Antibody Fv variants against a Bacteroides sulphohydrolase-domain protein

The binder covers a surface made mostly of loops, bordered by strand residues and the start of a helix. This surface belongs to an N-sulphoglucosamine sulphohydrolase C-terminal domain-containing protein from Bacteroides sp., and the sequence shown may be a single domain. All structures and reported effects are computed predictions, not measurements.

Target: MLRNPGNSFRDHVNAIIKRGSFLGRTVKTREWRYTEWDEGRKGTELYDQLNDPLEYNNLAGDPAYDSLKAVMKSLIIHPDSN

Starting Fv: VH: EVQLVQSGPELKKPGASVKVSCKASGYSFTNDVMNWVRQAPGQGLEWMGWIQTFLGEPTYADDFKGRFVFSLDTSVSTAYLQISSLKAEDTAVYYCERNMYPNNWGQGTLVTVSS VL: DIQVTQSPSSLSASVGDRVTITCITSTDISNYLNWYQQKPGKVPKLLISGATTLQPGVPSRFSGSGSGTDFTLTISSLQPEDVATYYCLQKHSSPYTFGQGTKVEIK

Co-folded model of the target and the binder:
């Protein structure tokens, strides 16, 4: 995986969010916030925390961010599967 | 306030190389994507590819795989397009364009390749 | 690759006319379509993102509509400064694909 000096993935936090009948798993770094709903089956969210701190622009649908989504997904902690 | 300033016009002979720069300001450069767009004289816009500034990964449209290389120098918030083994058909204006909103375009760099 | 068919390729209209430009895509791209304006001798400028979102500083006579495969840019009352070539761009899937462009002129 490529490295950018301005981005660090070591300092991240995980959260679980309930929306109706399914769960969202979120990981956040200084630079990014990524969320998978129902393990991705109900959608994904990706937000730029530096340029878009109010989260107006969901980047998850932009193919230019697919490899970043994969990196963020790898940081999601699954201590209790399902 | 988002600005992309490109290097000046280039006149080259076939077989030479050129490197176009695109210096960004007004946003966090390392959290974005830079698109490159070509416009041959009298023609429409053609997407060449992008380079992610957060992972440094380039992606090229099929017609631009090979002689065209995207790169970055994040210490000066600059993206580069290098074209090797220049051909006459590479004569065009080359634009950098910020992928995220608010959007902006560089002013364009005319590369002319003639014998 | 997603093909984008833009029409018409050129048009000529009078000041004050309503002008419409269409883009049709080969697959459903949701709302991932942008409209750009390029005035003669100038750089392209983003007018509308996400099919319908007018960019800051763009006059309100410009609007975008559509989703899925059929998209329209409308100029409600054409002005002399609107002489330009207009492009749509799909940003749903790599590679991104421009329409061929629509050259708008004043009669």
């Amino acid at each position: 995986m490529l490295r950018n000096p301005g981005n660090s993935f070591r300092d991240h936090v995980n959260a679980i969010i309930k929306r109706g009948s399914f769960l969202g798993r979120t990981v956040k770094t200084r630079e990014w916030r990524y969320t998978e709903w129902d393990e991705g089956r109900k959608g994904t969210e990706l937000y730029d925390q530096l340029n878009d701190p109010l989260e107006y622009n969901n980047l998850a649908g932009d193919p230019a961010y697919d490899s970043l989504k994969a990196v963020m997904k790898s940081l999601i902690i699954h201590p209790d599967s399902n | 306030e988002v600005q992309l300033v490109q290097s000046g016009p280039e006149l080259k002979k076939p077989g030479a190389s050129v490197k176009v720069s695109c210096k960004a300001s007004g946003y966090s450069f390392t959290n974005d994507v830079m698109n490159w767009v070509r416009q041959a004289p009298g023609q429409g816009l053609e997407w060449m590819g992008w380079i992610q500034t957060f992972l440094g990964e380039p992606t090229y449209a099929d017609d631009f795989k090979g002689r065209f290389v995207f790169s970055l120098d994040t210490s000066v918030s600059t993206a580069y397009l290098q074209i090797s083994s220049l051909k006459a058909e590479d004569t065009a204006v080359y634009y950098c364009e910020r992928n995220m909103y608010p959007n902006n375009w560089g002013q364009g760099t005319l590369v002319t390749v003639s014998s | 690759d997603i093909q984008v068919t833009q029409s018409p390729s050129s048009l000529s209209a009078s000041v004050g006319d309503r002008v419409t430009i269409t883009c049709i895509t080969s697959t459903d791209i949701s709302n991932y379509l942008n409209w750009y304006q390029q005035k003669p001798g100038k750089v392209p400028k983003l007018l509308i993102s996400g099919a319908t979102t007018l960019q800051p500083g763009v006059p309100s006579r410009f609007s975008g509509s559509g989703s899925g495969t059929d998209f329209t840019l409308t100029i409600s009352s054409l002005q002399p400064e609107d002489v330009a070539t207009y492009y749509c761009l799909q940003k749903h899937s790599s590679p991104y694909t421009f329409g061929q462009g629509t050259k708008v002129e004043i009669k």

Numbering is sequential along each chain. Binder residues are labelled heavy or light, and each candidate is built on and compared with the incumbent, the best design so far.

Candidate 1. The replacements are heavy S28N and Q52L. Heavy S28 rests on target L50, its backbone hydrogen-bonded to target N51, while heavy Q52 bonds to target S67 and the A64 backbone. As a result of the pair, predicted affinity is lost. No reliable pose emerges. Leucine cannot supply glutamine's hydrogen bonds, which may contribute.

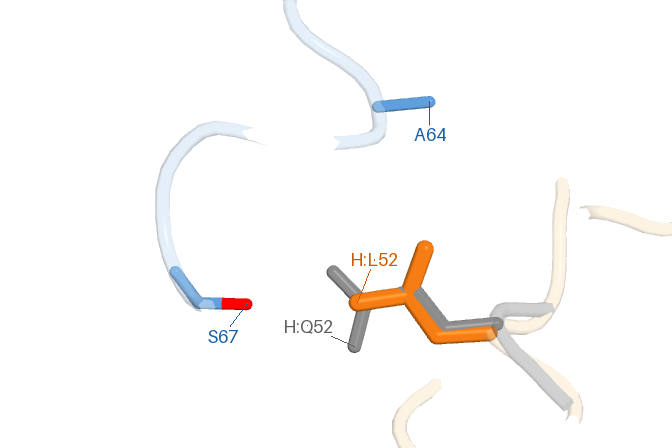
Heavy Q52L overlaid on the incumbent's pose near target A64 and S67, with the old side chain gray, the new one orange and target residues blue. These views use one predicted model apiece and draw its polar contacts as dashes; the text counts only contacts that most of the models share.

Candidate 2. Heavy Q52L is combined with heavy N99Y and light H92Y. Besides the bonds of heavy Q52, the original contacts are a hydrogen bond from heavy N99 to target D62 and a glancing touch of light H92 on target P63. If these replacements were made, binding would probably be severely compromised. The placement is uncertain, though a tyrosine ring may be too bulky for the space beside target D62.

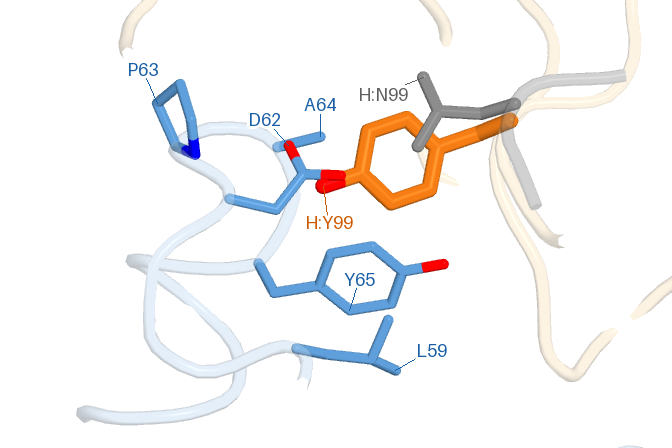
Heavy N99Y overlaid on the incumbent's pose near target D62, A64 and Y65.

Candidate 3. Heavy Q52I changes the partner of target A64 and S67, and light Y32W changes a ring lying against target G61. Applied to this binder, they yield a much looser predicted complex. The model settles on no dependable arrangement. Lost hydrogen bonding or the larger indole ring could be responsible.

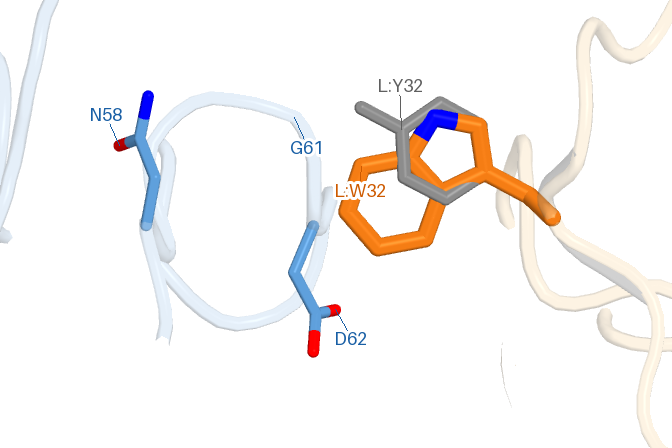
Light Y32W overlaid on the incumbent's pose near target N58, G61 and D62.

Candidate 4. The replacements are heavy S28A, at target L50 and N51, light Y32T, at target G61, and light S94T, where serine grazes target P63. When they are modeled, the complex is destabilized. With no trustworthy pose, the cause is unclear, although threonine may be too short to cover target G61.

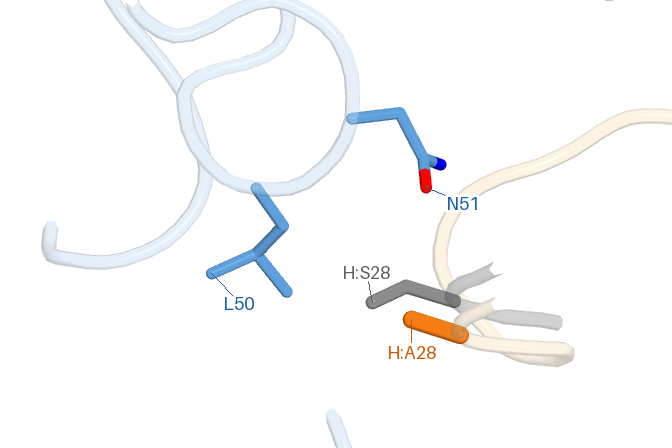
Heavy S28A overlaid on the incumbent's pose beside target L50 and N51.

Candidate 5. Heavy S28A, again at target L50 and N51, is paired with light Y96R, where tyrosine hydrogen-bonds to target D62 and leans on P63. In silico, affinity improves over the incumbent, and both replacements are carried forward. Heavy A28 keeps serine's contacts, as a backbone bond needs no hydroxyl, and light R96 forms a salt bridge with target D62. Heavy N99 gains a bond to target Y65, while heavy Q52 loses its bond to target S67. The charge pair is the likeliest source of the gain, although it is not tested alone.

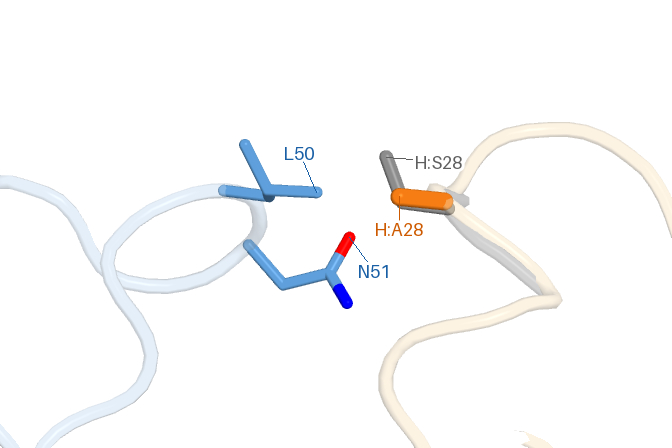
Heavy S28A beside target L50 and N51.

Candidate 6. Heavy T30V alters a residue packed against target G6, and light R96K alters the partner of target D62. As a result, much predicted affinity is lost. Light K96 holds no stable contact. The backbones of heavy V30 and N31 bond to target N51 and Y65, respectively, and heavy Q52 regains target S67. However, heavy A28 and N31 leave target L50, and heavy N31 stops packing on target E31. Positive charge alone seems insufficient: arginine's longer reach and forked hydrogen bonding may matter.

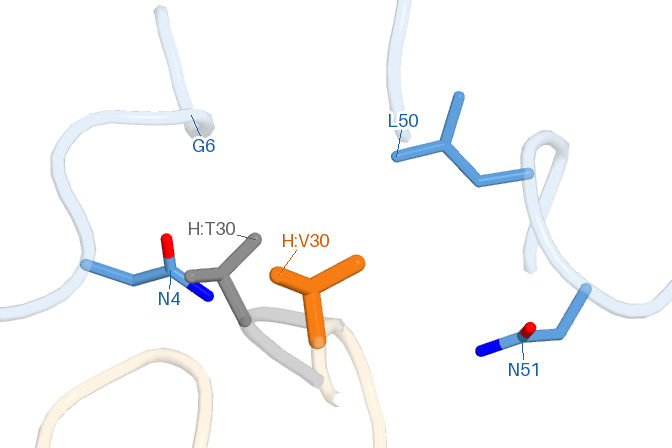
Heavy T30V near target G6, L50 and N51.

Candidate 7. The replacements are light Y32D and S93Y, whose original residues lie on target G61 and brush target P63, respectively. If they were made, binding would probably be badly compromised. The binder shifts, with light Y93 against target G40 and R41. Light D32 forms a salt bridge with target K69 but also nears the like-charged D66. These contacts apparently cannot make up for leaving the earlier pose.

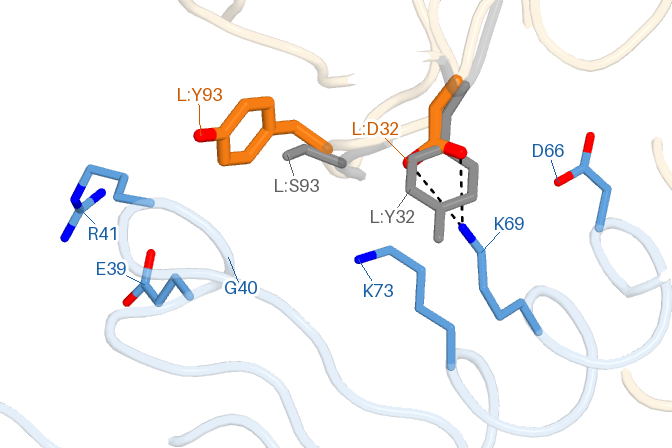
Light S93Y and Y32D near target G40, R41, D66 and K69, with the old binder overlaid on the new pose.

Candidate 8. Heavy Q52S and E57Q replace residues hydrogen-bonded to the target A64 backbone and target S67, respectively. Applied to this binder, they yield looser predicted binding. Neither new side chain maintains a contact. Serine is probably too short, and a neutral amide is generally a weaker acceptor for a hydroxyl than a carboxylate is.

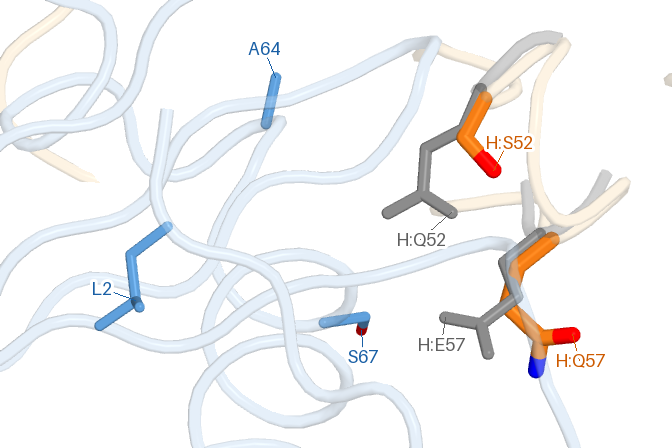
Heavy E57Q and Q52S near target A64 and S67.

Candidate 9. Heavy V33I enlarges a residue packed on target A64 and Y65, and light Y32F removes the hydroxyl from the ring over target G61. When they are modeled, the complex is essentially unaffected, and the incumbent stays. Heavy I33 keeps both contacts, light F32 only grazes target G61, and heavy Q52 recovers its bond to target S67. Both conservative changes seem tolerated, unless their effects cancel.

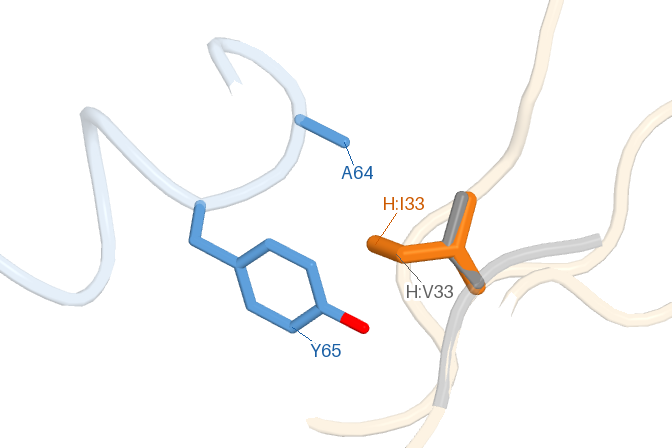
Heavy V33I against target A64 and Y65.

Candidate 10. The replacements are heavy L55H, where leucine rests on target S67, and heavy Y101D, where tyrosine lightly touches target N57. In silico, affinity declines sharply relative to the incumbent. No reliable pose is found. Histidine may fit poorly against the helix, or the added carboxylate may be unwelcome at an already acidic site.

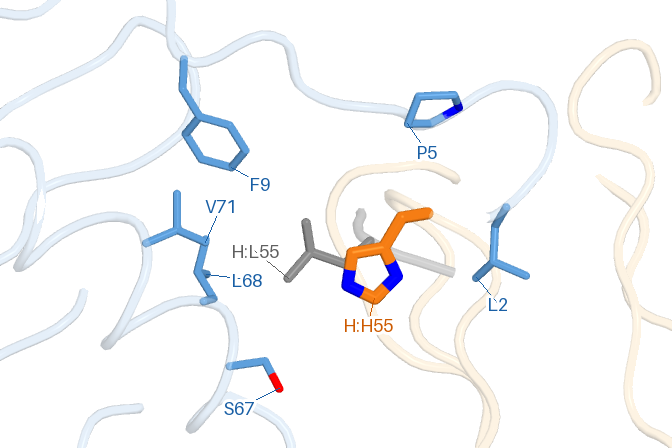
Heavy L55H overlaid on the incumbent's pose near target F9, S67 and L68.

Candidate 11. Heavy T53H changes a residue skimming target G6, and heavy E57W changes one hydrogen-bonded to target S67. As a result, a great deal of predicted affinity is lost. The binder cannot be placed with confidence. Two rings may crowd CDR-H2, and tryptophan lacks glutamate's acceptor oxygens.

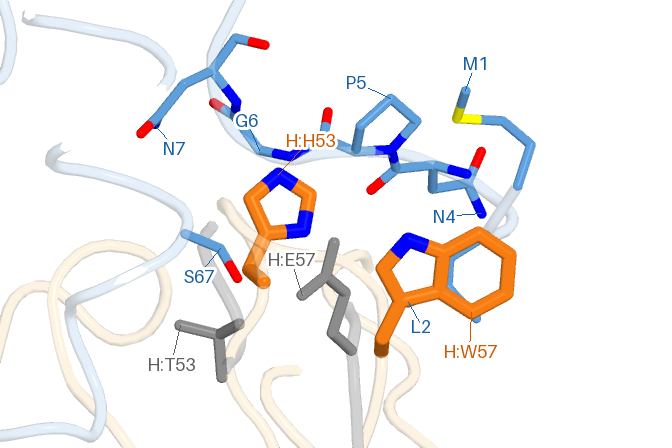
Heavy E57W and T53H overlaid on the incumbent's pose near target G6 and S67.

Candidate 12. The replacements are heavy Q52N, T53A and G56R. The glutamine bonds to the target A64 backbone, the threonine skims target G6, and the glycine has no lasting contact. If these were made, binding would probably be improved, so all three enter the incumbent. Heavy N52 only brushes target A64 and S67, and heavy A53 and R56 hold no contact. The contacts do not explain the gain; loop shape or long-range attraction to the acidic site might. Glutamine's bond appears dispensable, so its loss alone probably does not account for the earlier results at heavy 52.

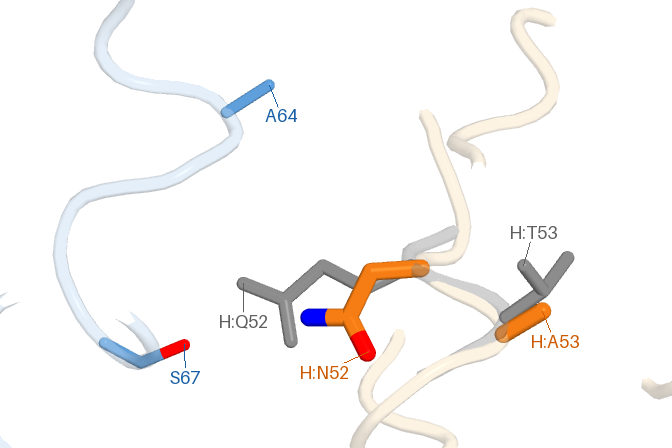
Heavy Q52N and T53A near target A64 and S67.

Candidate 13. The replacements are heavy L55V, M100I and N103D. Here the leucine packs on target F9 and S67, the methionine lies against target D48, L59 and Y65, and the asparagine makes no persistent contact. Applied to this binder, they yield far looser predicted binding. Heavy V55 merely grazes target L2, heavy I100 keeps only target L59 and Y65, and heavy D103 remains unengaged. Heavy Y27 gains target N51, but heavy N99 loses its bond to target Y65 and light Y32 leaves target G61. The beta-branched side chains may lack the necessary reach.

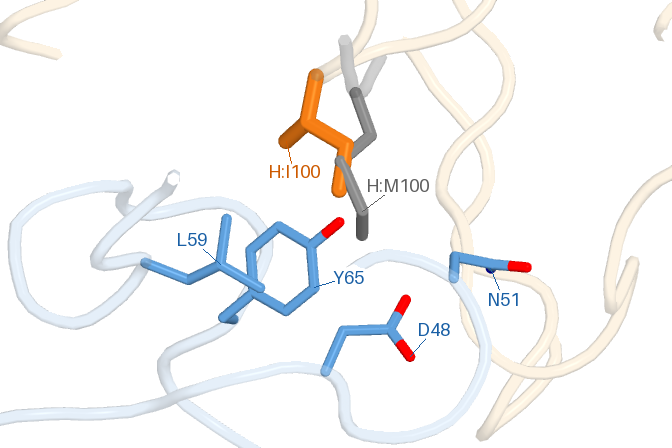
Heavy M100I near target D48, L59 and Y65.

Candidate 14. Heavy D32T alters a residue just touching target N51 and Y65, and light Y32M alters the ring on target G61. When they are modeled, the complex is stabilized, and both are retained. Heavy T32 has no stable contact, and light M32 brushes target G61 and D62. Heavy Y27 and M100 now pack on target N51, and the heavy N99 backbone bonds to target Y65. Heavy M100 gives up target D48 and L59, and heavy N31 stops packing on target E31. Removing a carboxylate near an acidic surface may help, but neither replacement is isolated.

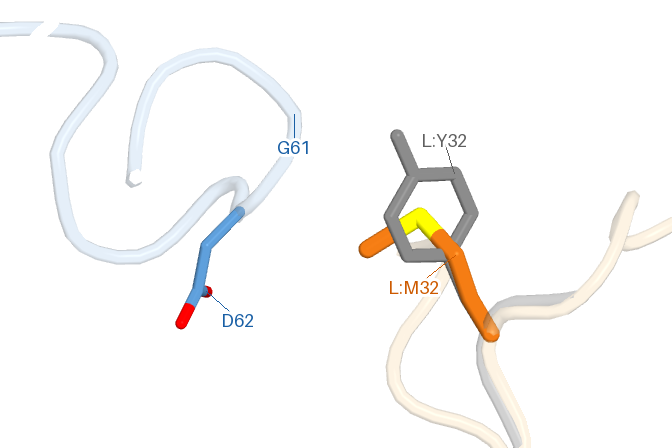
Light Y32M beside target G61 and D62.

Candidate 15. Light S93F changes a residue grazing target P63, and light R96E changes the salt-bridge partner of target D62. In silico, affinity falls far below the incumbent's. No dependable pose remains. Repulsion between glutamate and target D62 is a plausible cause, though the added ring could contribute.

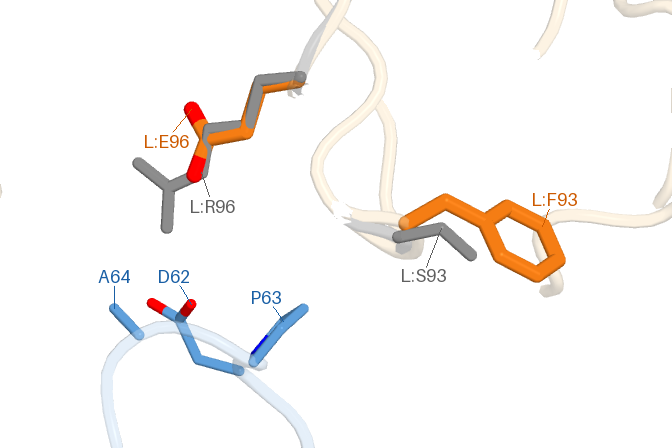
Light S93F and R96E overlaid on the incumbent's pose near target D62 and P63.

Candidate 16. The replacements are heavy L55S, where leucine packs on target S67, and light H92V, where histidine brushes target P63. As a result, predicted affinity drops steeply. Heavy S55 scarcely reaches target S67, and light V92 skims target G61 and P63. Heavy E57 loses its bond to target S67, while heavy M100 regains target D48. Together with the histidine and valine variants, this suggests that leucine's size and shape suit heavy 55.

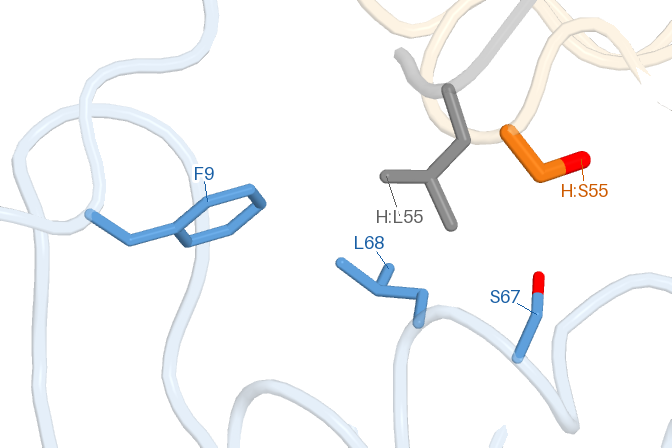
Heavy L55S near target F9, S67 and L68.

Candidate 17. The replacements are heavy N31S and N99L. Heavy N31 hydrogen-bonds to target D48 and the E31 backbone and packs on target W32, D48 and L50; heavy N99 bonds to target D62 and Y65. If both were replaced, binding would probably be severely compromised. Heavy S31 keeps target W32 and the D48 bond and adds a bond to N51, but loses E31 and L50. Heavy L99 only grazes target A64. The two amides probably support polar networks that these side chains cannot reproduce.

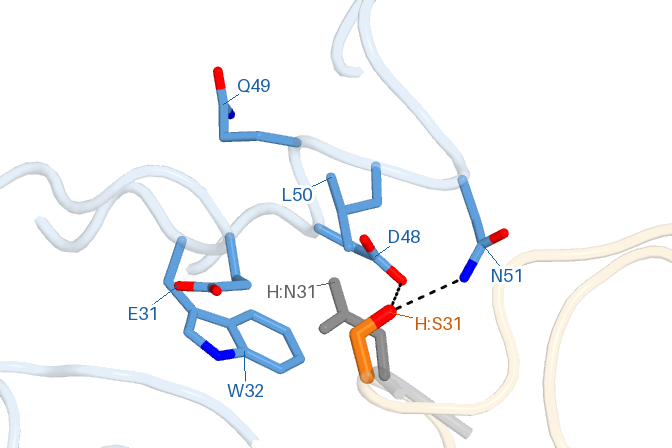
Heavy N31S near target E31, W32, D48, L50 and N51.

The best design overall is candidate 14, carrying heavy S28A, D32T, Q52N, T53A and G56R with light Y32M and Y96R. Its interface is confidently modeled, and it is predicted to bind far better than the starting Fv.

Final Fv: VH: EVQLVQSGPELKKPGASVKVSCKASGYAFTNTVMNWVRQAPGQGLEWMGWINAFLREPTYADDFKGRFVFSLDTSVSTAYLQISSLKAEDTAVYYCERNMYPNNWGQGTLVTVSS VL: DIQVTQSPSSLSASVGDRVTITCITSTDISNMLNWYQQKPGKVPKLLISGATTLQPGVPSRFSGSGSGTDFTLTISSLQPEDVATYYCLQKHSSPRTFGQGTKVEIK

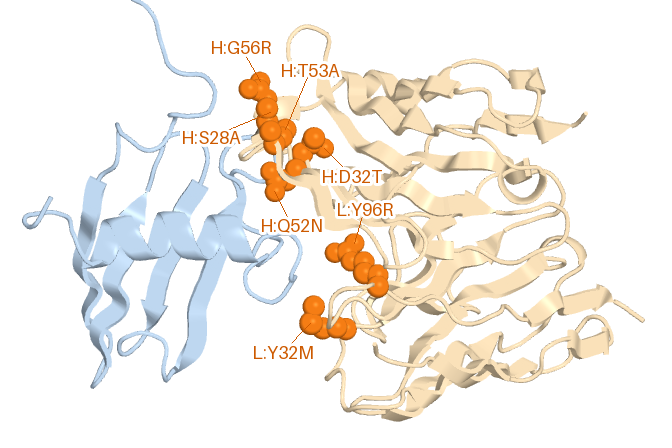
The final complex, with the target pale blue, the binder pale orange and side chains that differ from the start as orange spheres.

Every candidate combines replacements, so preferences at single positions are inferences. The predictions favor arginine at light 96 opposite target D62, asparagine at heavy 99 for target D62 and Y65, and asparagine at heavy 31 for target D48 and the E31 backbone. At target S67 they favor heavy L55 for packing and heavy E57 as an acceptor. Heavy 28 can be small, and heavy 33 accepts valine or isoleucine against target A64 and Y65. Heavy Y27 and M100 cover target N51, and heavy Y101 covers target N57. Heavy W50, on target P63 and A64, and heavy F54, on target W32, Y65 and L68, supply aromatic packing but are never varied.

Asparagine at heavy 52 and methionine at light 32 accompany predicted gains despite only slight contact. The predictions disfavor lysine or glutamate at light 96, new acidic residues near this site, added rings in CDR-H2 or CDR-L3, shorter side chains at heavy 55, and leucine or isoleucine in place of the amides tested at heavy 52 and 99.